# Designing a minibinder against a DUF669 domain-containing protein

The binder covers a surface of a DUF669 domain-containing protein where strands present a tryptophan and a tyrosine, bordered by loops and helices rich in polar and charged residues. It is a helical minibinder of 67 residues. All structures here are modelled, and whether an edit strengthens, weakens or maintains binding is calculated rather than measured.

Target sequence: MSFKFKFDEENVSQGFGLVEEGKYEVTIITAEAKEWQGQYSIGFDVEIRSDIEQKHQGAKILYNTLYLTTNIQEYAEDTERRRNSFLKACGYTGKQDLELNVVVREIVGKTVLAYVKHETNKDEKTFAKVKFVAPSNVTPPEQSGPPITVGDDDLPF

Starting binder: RKYLSEEEMEELMKDDYYSLKDMIIEAMGKYPGFIFNAKTAEEFKKEFKEFLNSLSEEQLEYFRRRR

A model of the two together, with the target as the first chain:
């Protein structure tokens, strides 16, 4: 006597794979202060939120860097604008003086809209990276107002 | 002492400033010793070229595969 069963190649489990390019609601899950030759940055990792209907729920995008300073005068204003845009997306407001070690603690757990792009090395290995963040389009339930949507043509690159 | 072709050098230098900075810091995490003194974009590109030319063939192979 033999036992037979169904196989359907399209009905399979998916492990974590490469996150496709696109926009995702994410949580910042790690942040650390970094220093290199007297210059400062924030290294951070994000996770695609599982409480929002979107592709790749639970996937992590690792090893991202936000540069806070530069020694190159032509990039000084752009560096400042980039760090301000990142922190504004994390909920910072107004004008204030910030301490790096405080910021890296405060941004963990913040939710943002991440713009993900691929980077490819010469061995054709492809990595997902967060290239830009914007304010989340989704509000927490108890603080709800209408979501604000950011279009693709708002990308800085 | 030149381990990169002109074409390889030009291709690496086409990346935006922040991507070049990522590559430098990643490489220097494994191969410390080069000090950047640049204060202008032109000086930075010159020093990036000097940095690439200071790498050994093994260091360059690692760098090429990562990028």
């Amino acid at each position: 006597m033999s036992f037979k069963f169904k196989f359907d190649e399209e009905n399979v489990s998916q492990g974590f794979g490469l996150v496709e390019e696109g926009k995702y609601e994410v949580t910042i899950i790690t942040a650390e202060a970094k220093e290199w030759q007297g210059q400062y940055s924030i290294g951070f990792d994000v996770e695609i939120r599982s409480d929002i209907e979107q592709k790749h729920q639970g996937a992590k995008i690792l090893y991202n860097t936000l540069y806070l300073t530069t020694n190159i005068q032509e990039y000084a204003e752009d560096t400042e604008r980039r760090r301000n845009s990142f922190l504004k997306a994390c909920g910072y407001t107004g004008k204030q003086d910030l301490e790096l070690n405080v910021v890296v603690r405060e941004i963990v757990g913040k939710t943002v809209l991440a713009y993900v792009k691929h980077e490819t090395n010469k061995d054709e290995k492809t990595f997902a990276k967060v290239k830009f963040v914007a304010p989340s389009n989704v509000t927490p339930p108890e603080q709800s107002g209408p979501p604000i949507t950011v279009g693709d043509d708002d990308l800085p690159f | 002492r030149k381990y990169l072709s002109e074409e390889e050098m030009e291709e690496l230098m086409k990346d935006d400033y922040y991507s070049l900075k990522d590559m430098i810091i990643e490489a220097m995490g494994k191969y410390p010793g080069f000090i950047f003194n640049a204060k202008t974009a032109e000086e930075f590109k010159k020093e990036f070229k000097e940095f690439l030319n200071s790498l050994s063939e093994e260091q360059l192979e690692y760098f090429r595969r990562r990028r």

Each variant is made from and compared with the baseline, the best design so far. Residues belong to the binder unless identified as the target's.

## Y18H and I25Q

Changing Y to H at position 18 and I to Q at position 25 gives a large predicted loss. In the baseline, Y18 hydrogen-bonds to target D78 and T79, while I25 rests against target W36 and Y67. A polar amide may suit those rings less well, but the variant cannot be placed reliably, so its contacts are unknown.

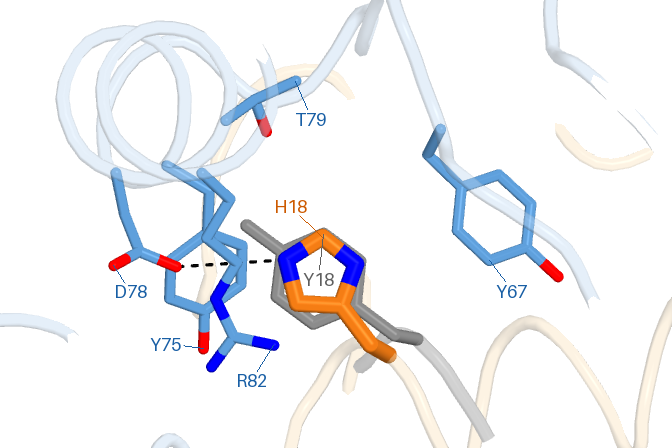
Y to H at position 18 (old side chain gray, new orange), with target Y67, Y75, D78, T79 and R82 in blue. In every panel, a dashed line is a polar contact in that particular model; the discussion ignores those that don't recur across predictions.

## E8R, I35K and F44V

With E to R at position 8, I to K at 35 and F to V at 44, the variant scores far below the baseline. Its binding geometry is uncertain. Of the original three, only F44 makes substantial contact, with target I72, which the smaller valine may fail to reach.

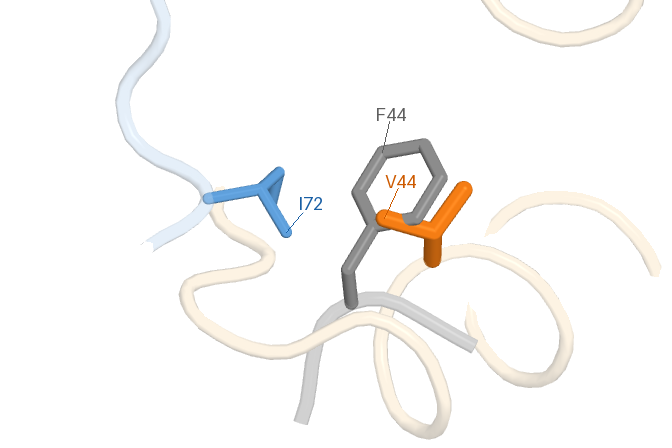
F to V at position 44, beside target I72.

## Y18R, K39Y and R67L

Together, Y to R at position 18, K to Y at 39 and R to L at 67 are strongly disfavored by the calculation. No dependable complex emerges. Y18 lies against target R82, so arginine there could bring two positive charges together.

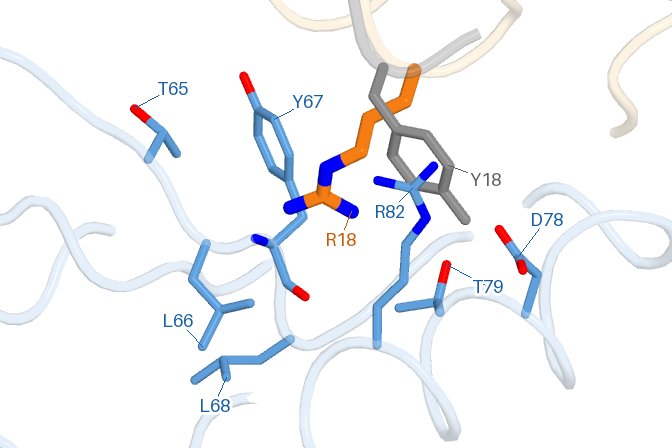
Y to R at position 18, overlaid on the baseline pose near target Y67, D78, T79 and R82.

## D15K, Y18H and R66N

Changing D to K at position 15, Y to H at 18 and R to N at 66 is predicted to improve binding. H18 gives up tyrosine's hydrogen bond to target D78 but keeps one to target T79 and still lies against target Y67 and R82. D16 gains a salt bridge to target R82, although close to the like-charged target D78, and A41 meets target Y75. The smaller ring may permit this adjustment.

Position 15 has no steady contact before or after, and position 66 only grazes the target. All three edits carry forward. The tolerance of H18 here casts suspicion on Q25 in the first variant.

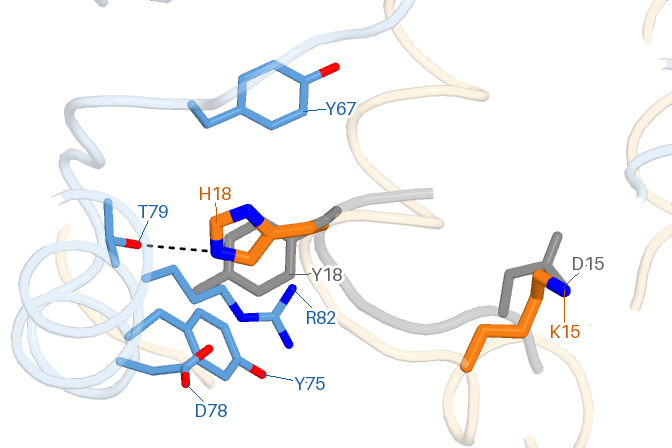
Y to H at position 18 and D to K at 15, with target Y67, D78, T79 and R82.

## K21N and M28W

K to N at position 21 with M to W at 28 is expected to reduce affinity sharply. K21 and M28 both touch target W36, and K21 also hydrogen-bonds to target Q39. Asparagine may be too short and polar, or tryptophan too bulky, though no reliable arrangement distinguishes these possibilities.

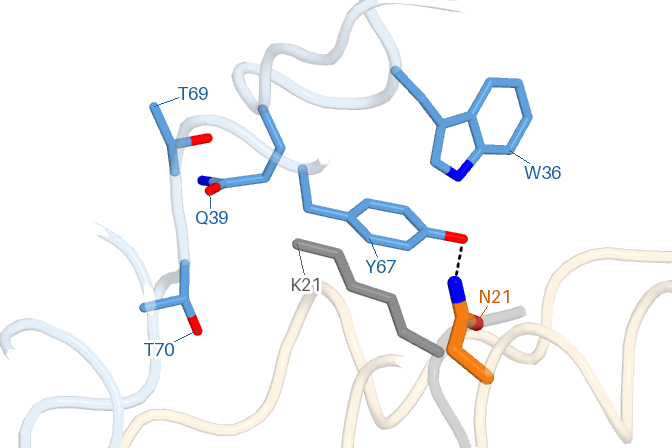
K to N at position 21, near target W36, Q39 and Y67.

## I25L and Y62D

I to L at position 25 and Y to D at 62 bring a large predicted loss. The binder's placement becomes unclear. Leucine's different branching could disturb the fit against target W36 and Y67, while aspartate removes a ring that rests on target N121 and K122.

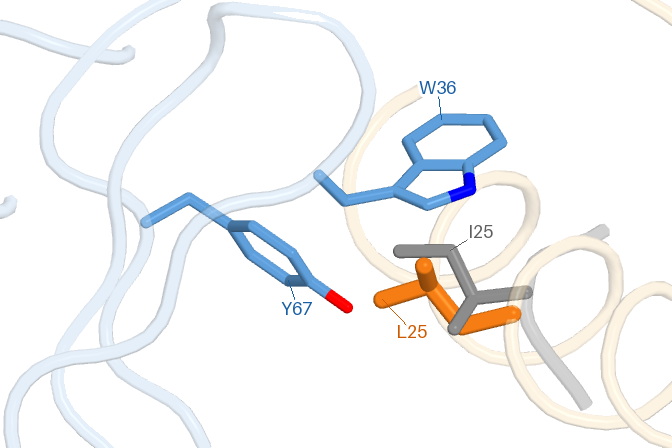
I to L at position 25, beside target W36 and Y67.

## D16E, A38V and R65W

The variant with D to E at position 16, A to V at 38 and R to W at 65 scores far below the baseline. Its contacts are unresolved. Lengthening D16 might misalign the salt bridge to target R82, and tryptophan may not reproduce R65's hydrogen bond to the backbone of target K122.

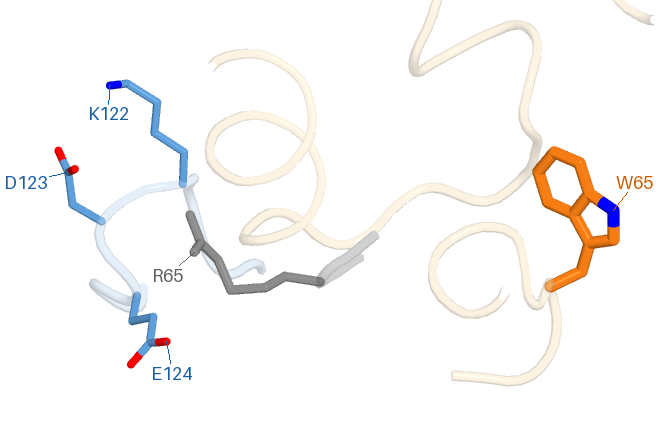
R to W at position 65, overlaid on the baseline pose near target K122, D123 and E124.

## K39I and N66S

Changing K to I at position 39 and N to S at 66 is predicted to impair binding severely. No trustworthy pose results, and the old contacts do not explain why: K39 bonds to target Q73 through the backbone alone, and N66 merely brushes target T120.

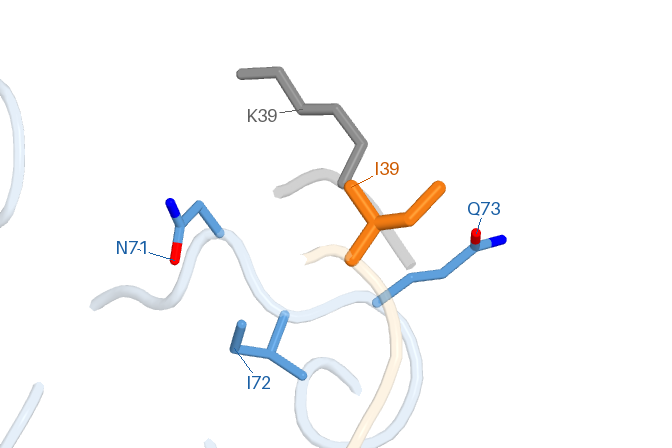
K to I at position 39, near target N71, I72 and Q73.

## K21F and I25E

K to F at position 21 with I to E at 25 is heavily disfavored. Both original residues lie against target W36 and Y67. The new contacts are uncertain, but burying glutamate's charge against those rings would probably be costly.

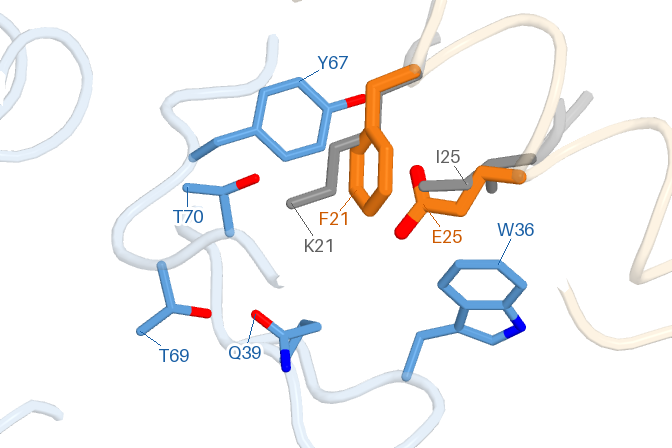
K to F at position 21 and I to E at 25, with target W36, Q39 and Y67.

## K39L and F44L

For K to L at position 39 and F to L at 44, the predicted loss is large. The binder finds no clear placement. F44's contact with target I72 may need a full aromatic ring, although neither this variant nor the earlier valine isolates that position.

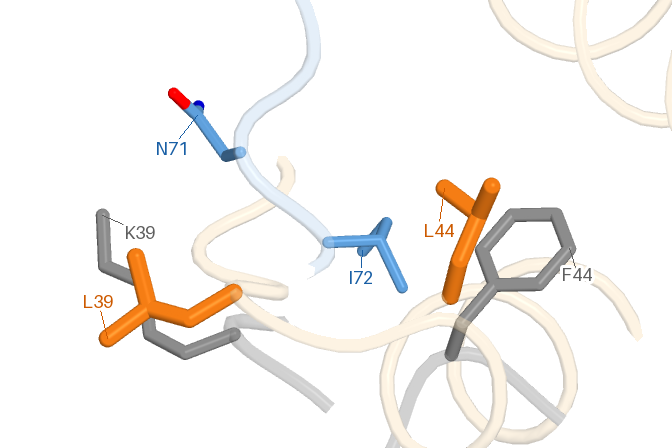
K to L at position 39 and F to L at 44, overlaid on the baseline pose beside target N71 and I72.

## I24F, I25Y and I35S

I to F at position 24, I to Y at 25 and I to S at 35 are expected to reduce affinity greatly. I24 and I25 both sit against target W36, where two larger rings might cause crowding. The modelled complex is too uncertain to confirm this.

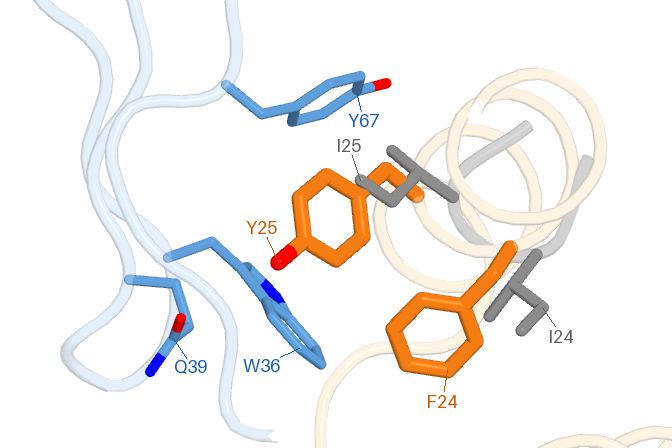
I to F at position 24 and I to Y at 25, near target W36, Q39 and Y67.

## H18Y, I25N and Y31S

With H to Y at position 18, I to N at 25 and Y to S at 31, the variant scores below the baseline. The binder shifts, and position 25 trades its packing against target W36 and Y67 for a hydrogen bond to target T65. Y18 bonds to target D78 and T79, D16 switches its salt bridge from target R82 to target K131, and K21 leaves target W36. Position 31 has no steady contact either way. The new polar bonds apparently fail to repay the lost packing.

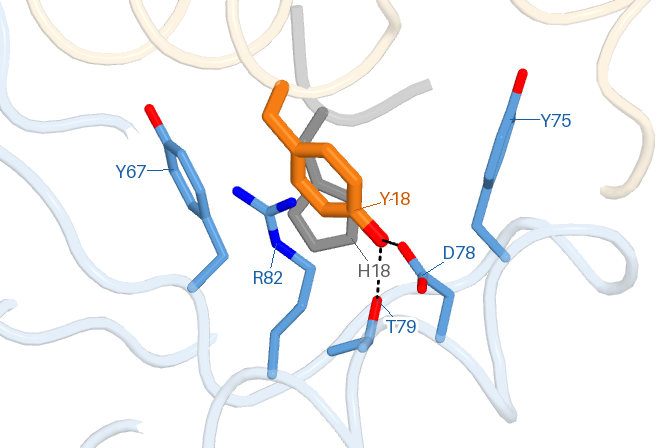
H to Y at position 18, among target Y67, D78, T79 and R82.

## M28R, F36Q and Y62Q

M to R at position 28, F to Q at 36 and Y to Q at 62 are strongly disfavored. No binding mode is well defined. M28 and F36 both cover target W36, so polar replacements plausibly erode its hydrophobic surroundings.

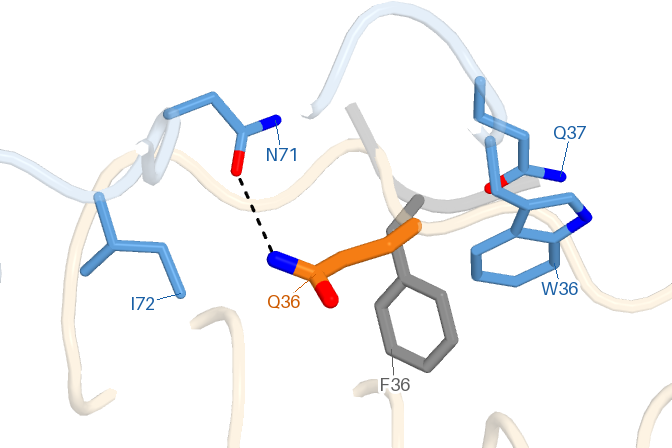
F to Q at position 36, near target W36, Q37 and I72.

## S19A, K21F and I35N

Combining S to A at position 19, K to F at 21 and I to N at 35 produces a steep predicted loss. The new interface is unresolved. S19 and I35 make only glancing contact, so suspicion falls on the rigid ring at position 21, beside target W36 and Y67.

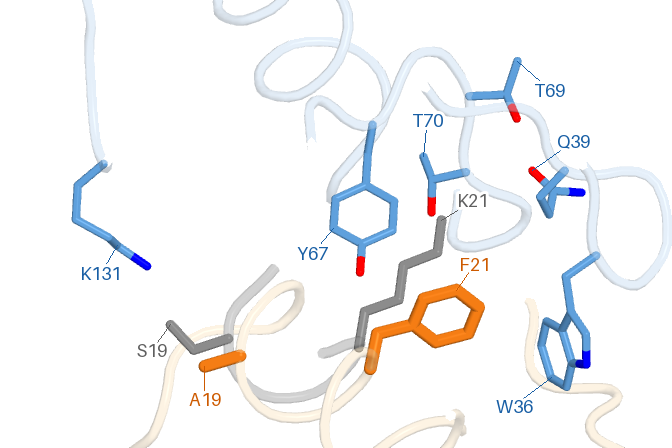
K to F at position 21 and S to A at 19, with target W36, Y67 and K131.

## Y17K, D22I and F34E

Y to K at position 17, D to I at 22 and F to E at 34 are predicted to impair binding greatly. Y17 hydrogen-bonds to target T70 and leans on target I72 and Y75, while D22 bonds to target Y67. The replacements seem ill suited to these roles, though their placement is unreliable.

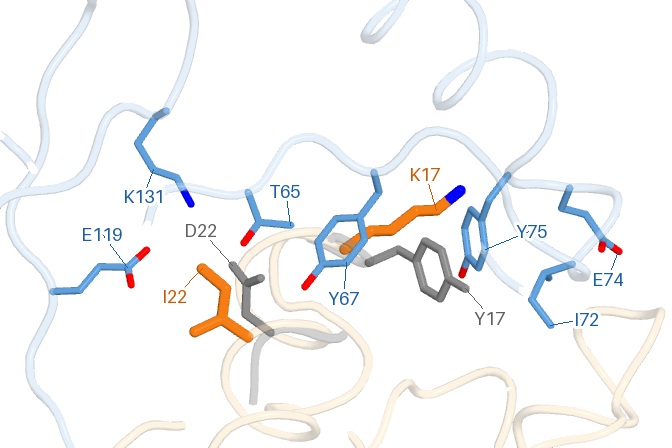
Y to K at position 17 and D to I at 22, overlaid on the baseline pose near target Y67, I72 and Y75.

## D16N, F36A and N66L

After D to N at position 16, F to A at 36 and N to L at 66, the design scores far below the baseline. It lacks a settled pose. Asparagine removes the charge paired with target R82, and alanine removes a ring touching target W36; either could contribute.

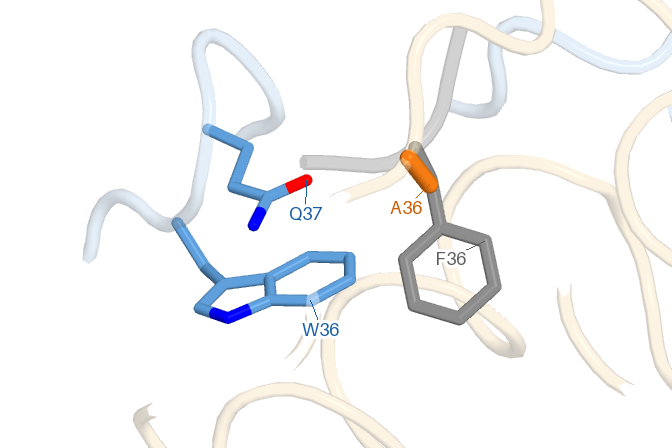
F to A at position 36, overlaid on the baseline pose beside target W36 and Q37.

## K30M and R65Y

K to M at position 30 with R to Y at 65 gives a large predicted loss. The resulting contacts are unclear. K30 has no steady partner, whereas R65 reaches target K122 and E124, suggesting that a long, positive side chain suits this spot.

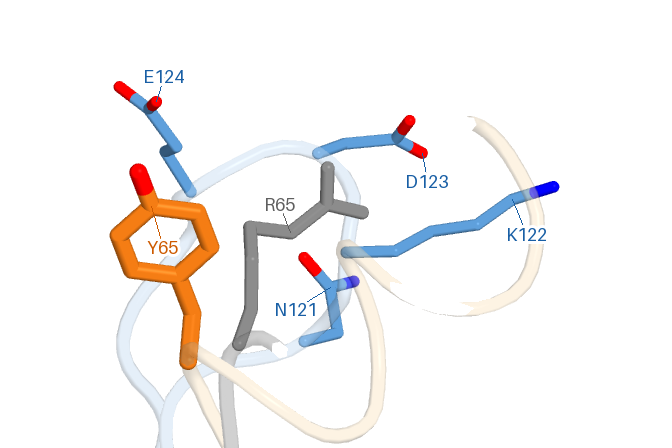
R to Y at position 65, near target K122, D123 and E124.

## S19D and K21L

Changing S to D at position 19 and K to L at 21 is expected to enhance affinity. Where serine only brushes target K131, D19 forms a salt bridge, despite the nearby negative charge of target E119. L21 stays against target Y67 but gives up lysine's contact with target W36 and its hydrogen bonds to target Q39 and the T69 backbone. Elsewhere, E26 gains a hydrogen bond to the backbone of target K122, and Y17 loses its packing against target T70.

The new charge pair may drive the gain, or leucine may be easier to bury than lysine. Both edits enter the baseline.

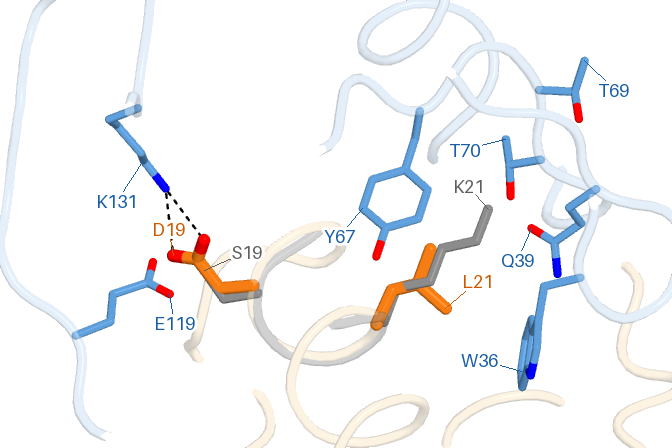
K to L at position 21 and S to D at 19, with target W36, Y67, E119 and K131.

## H18Y, I25Q and G29K

H to Y at position 18, I to Q at 25 and G to K at 29 are disfavored by the calculation. Y18 regains a hydrogen bond to target D78 but lacks histidine's to target R82. Q25 still touches target W36 and Y67, and position 29 remains without steady contact. D22 gains a salt bridge to target K129, while E26 loses its bond to the target K122 backbone and D16 its bridge to target R82. That bridge disappears both times tyrosine returns, suggesting that histidine accommodates it better.

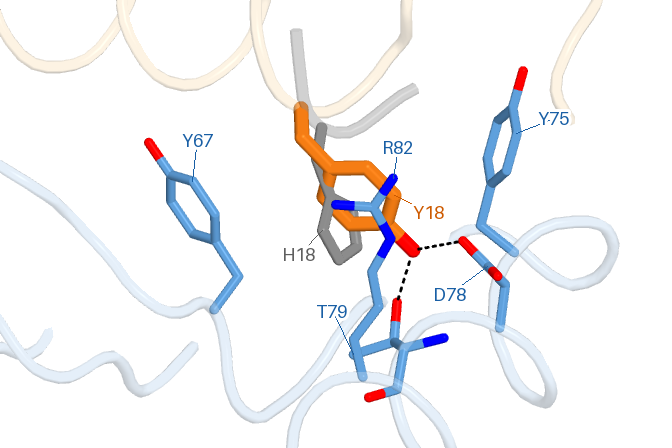
H to Y at position 18, beside target Y67, D78, T79 and R82.

## The final design and what the target favors

The best design carries D to K at position 15, Y to H at 18, S to D at 19, K to L at 21 and R to N at 66. It scores far above the start, and its interface is confidently predicted.

Final binder: RKYLSEEEMEELMKKDYHDLLDMIIEAMGKYPGFIFNAKTAEEFKKEFKEFLNSLSEEQLEYFRRNR

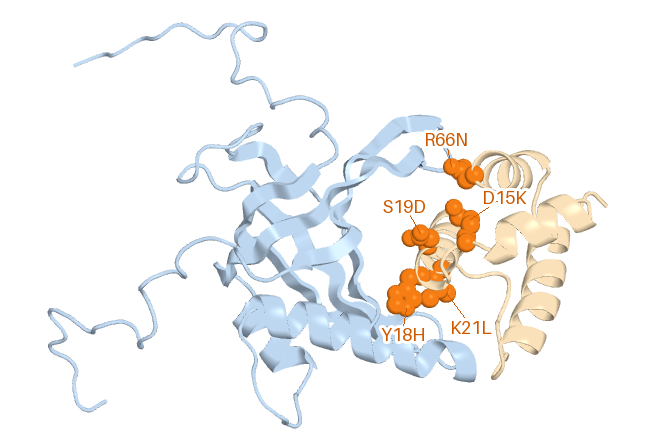
The final complex, with the target pale blue, the binder pale orange and side chains that differ from the start as orange spheres.

The predictions favor hydrophobic cover for target W36 and Y67, supplied by L21, I24, I25, M28 and F36, with aromatic Y17 and F44 against target I72. Around this core they favor matched polar partners: H18 for target T79 and R82, D22 for target Y67, acidic D16, D19 and E26 for target R82, K131 and K122 respectively, and basic R65 for target E124. Y62 adds a ring against target N121 and K122.

Because every variant combines edits, preferences at single positions remain inferences. The calculations argue against replacing I25, placing phenylalanine or asparagine at position 21, enlarging the residues around target W36, removing the rings at positions 17, 36, 44 and 62, or exchanging R65 for an aromatic residue.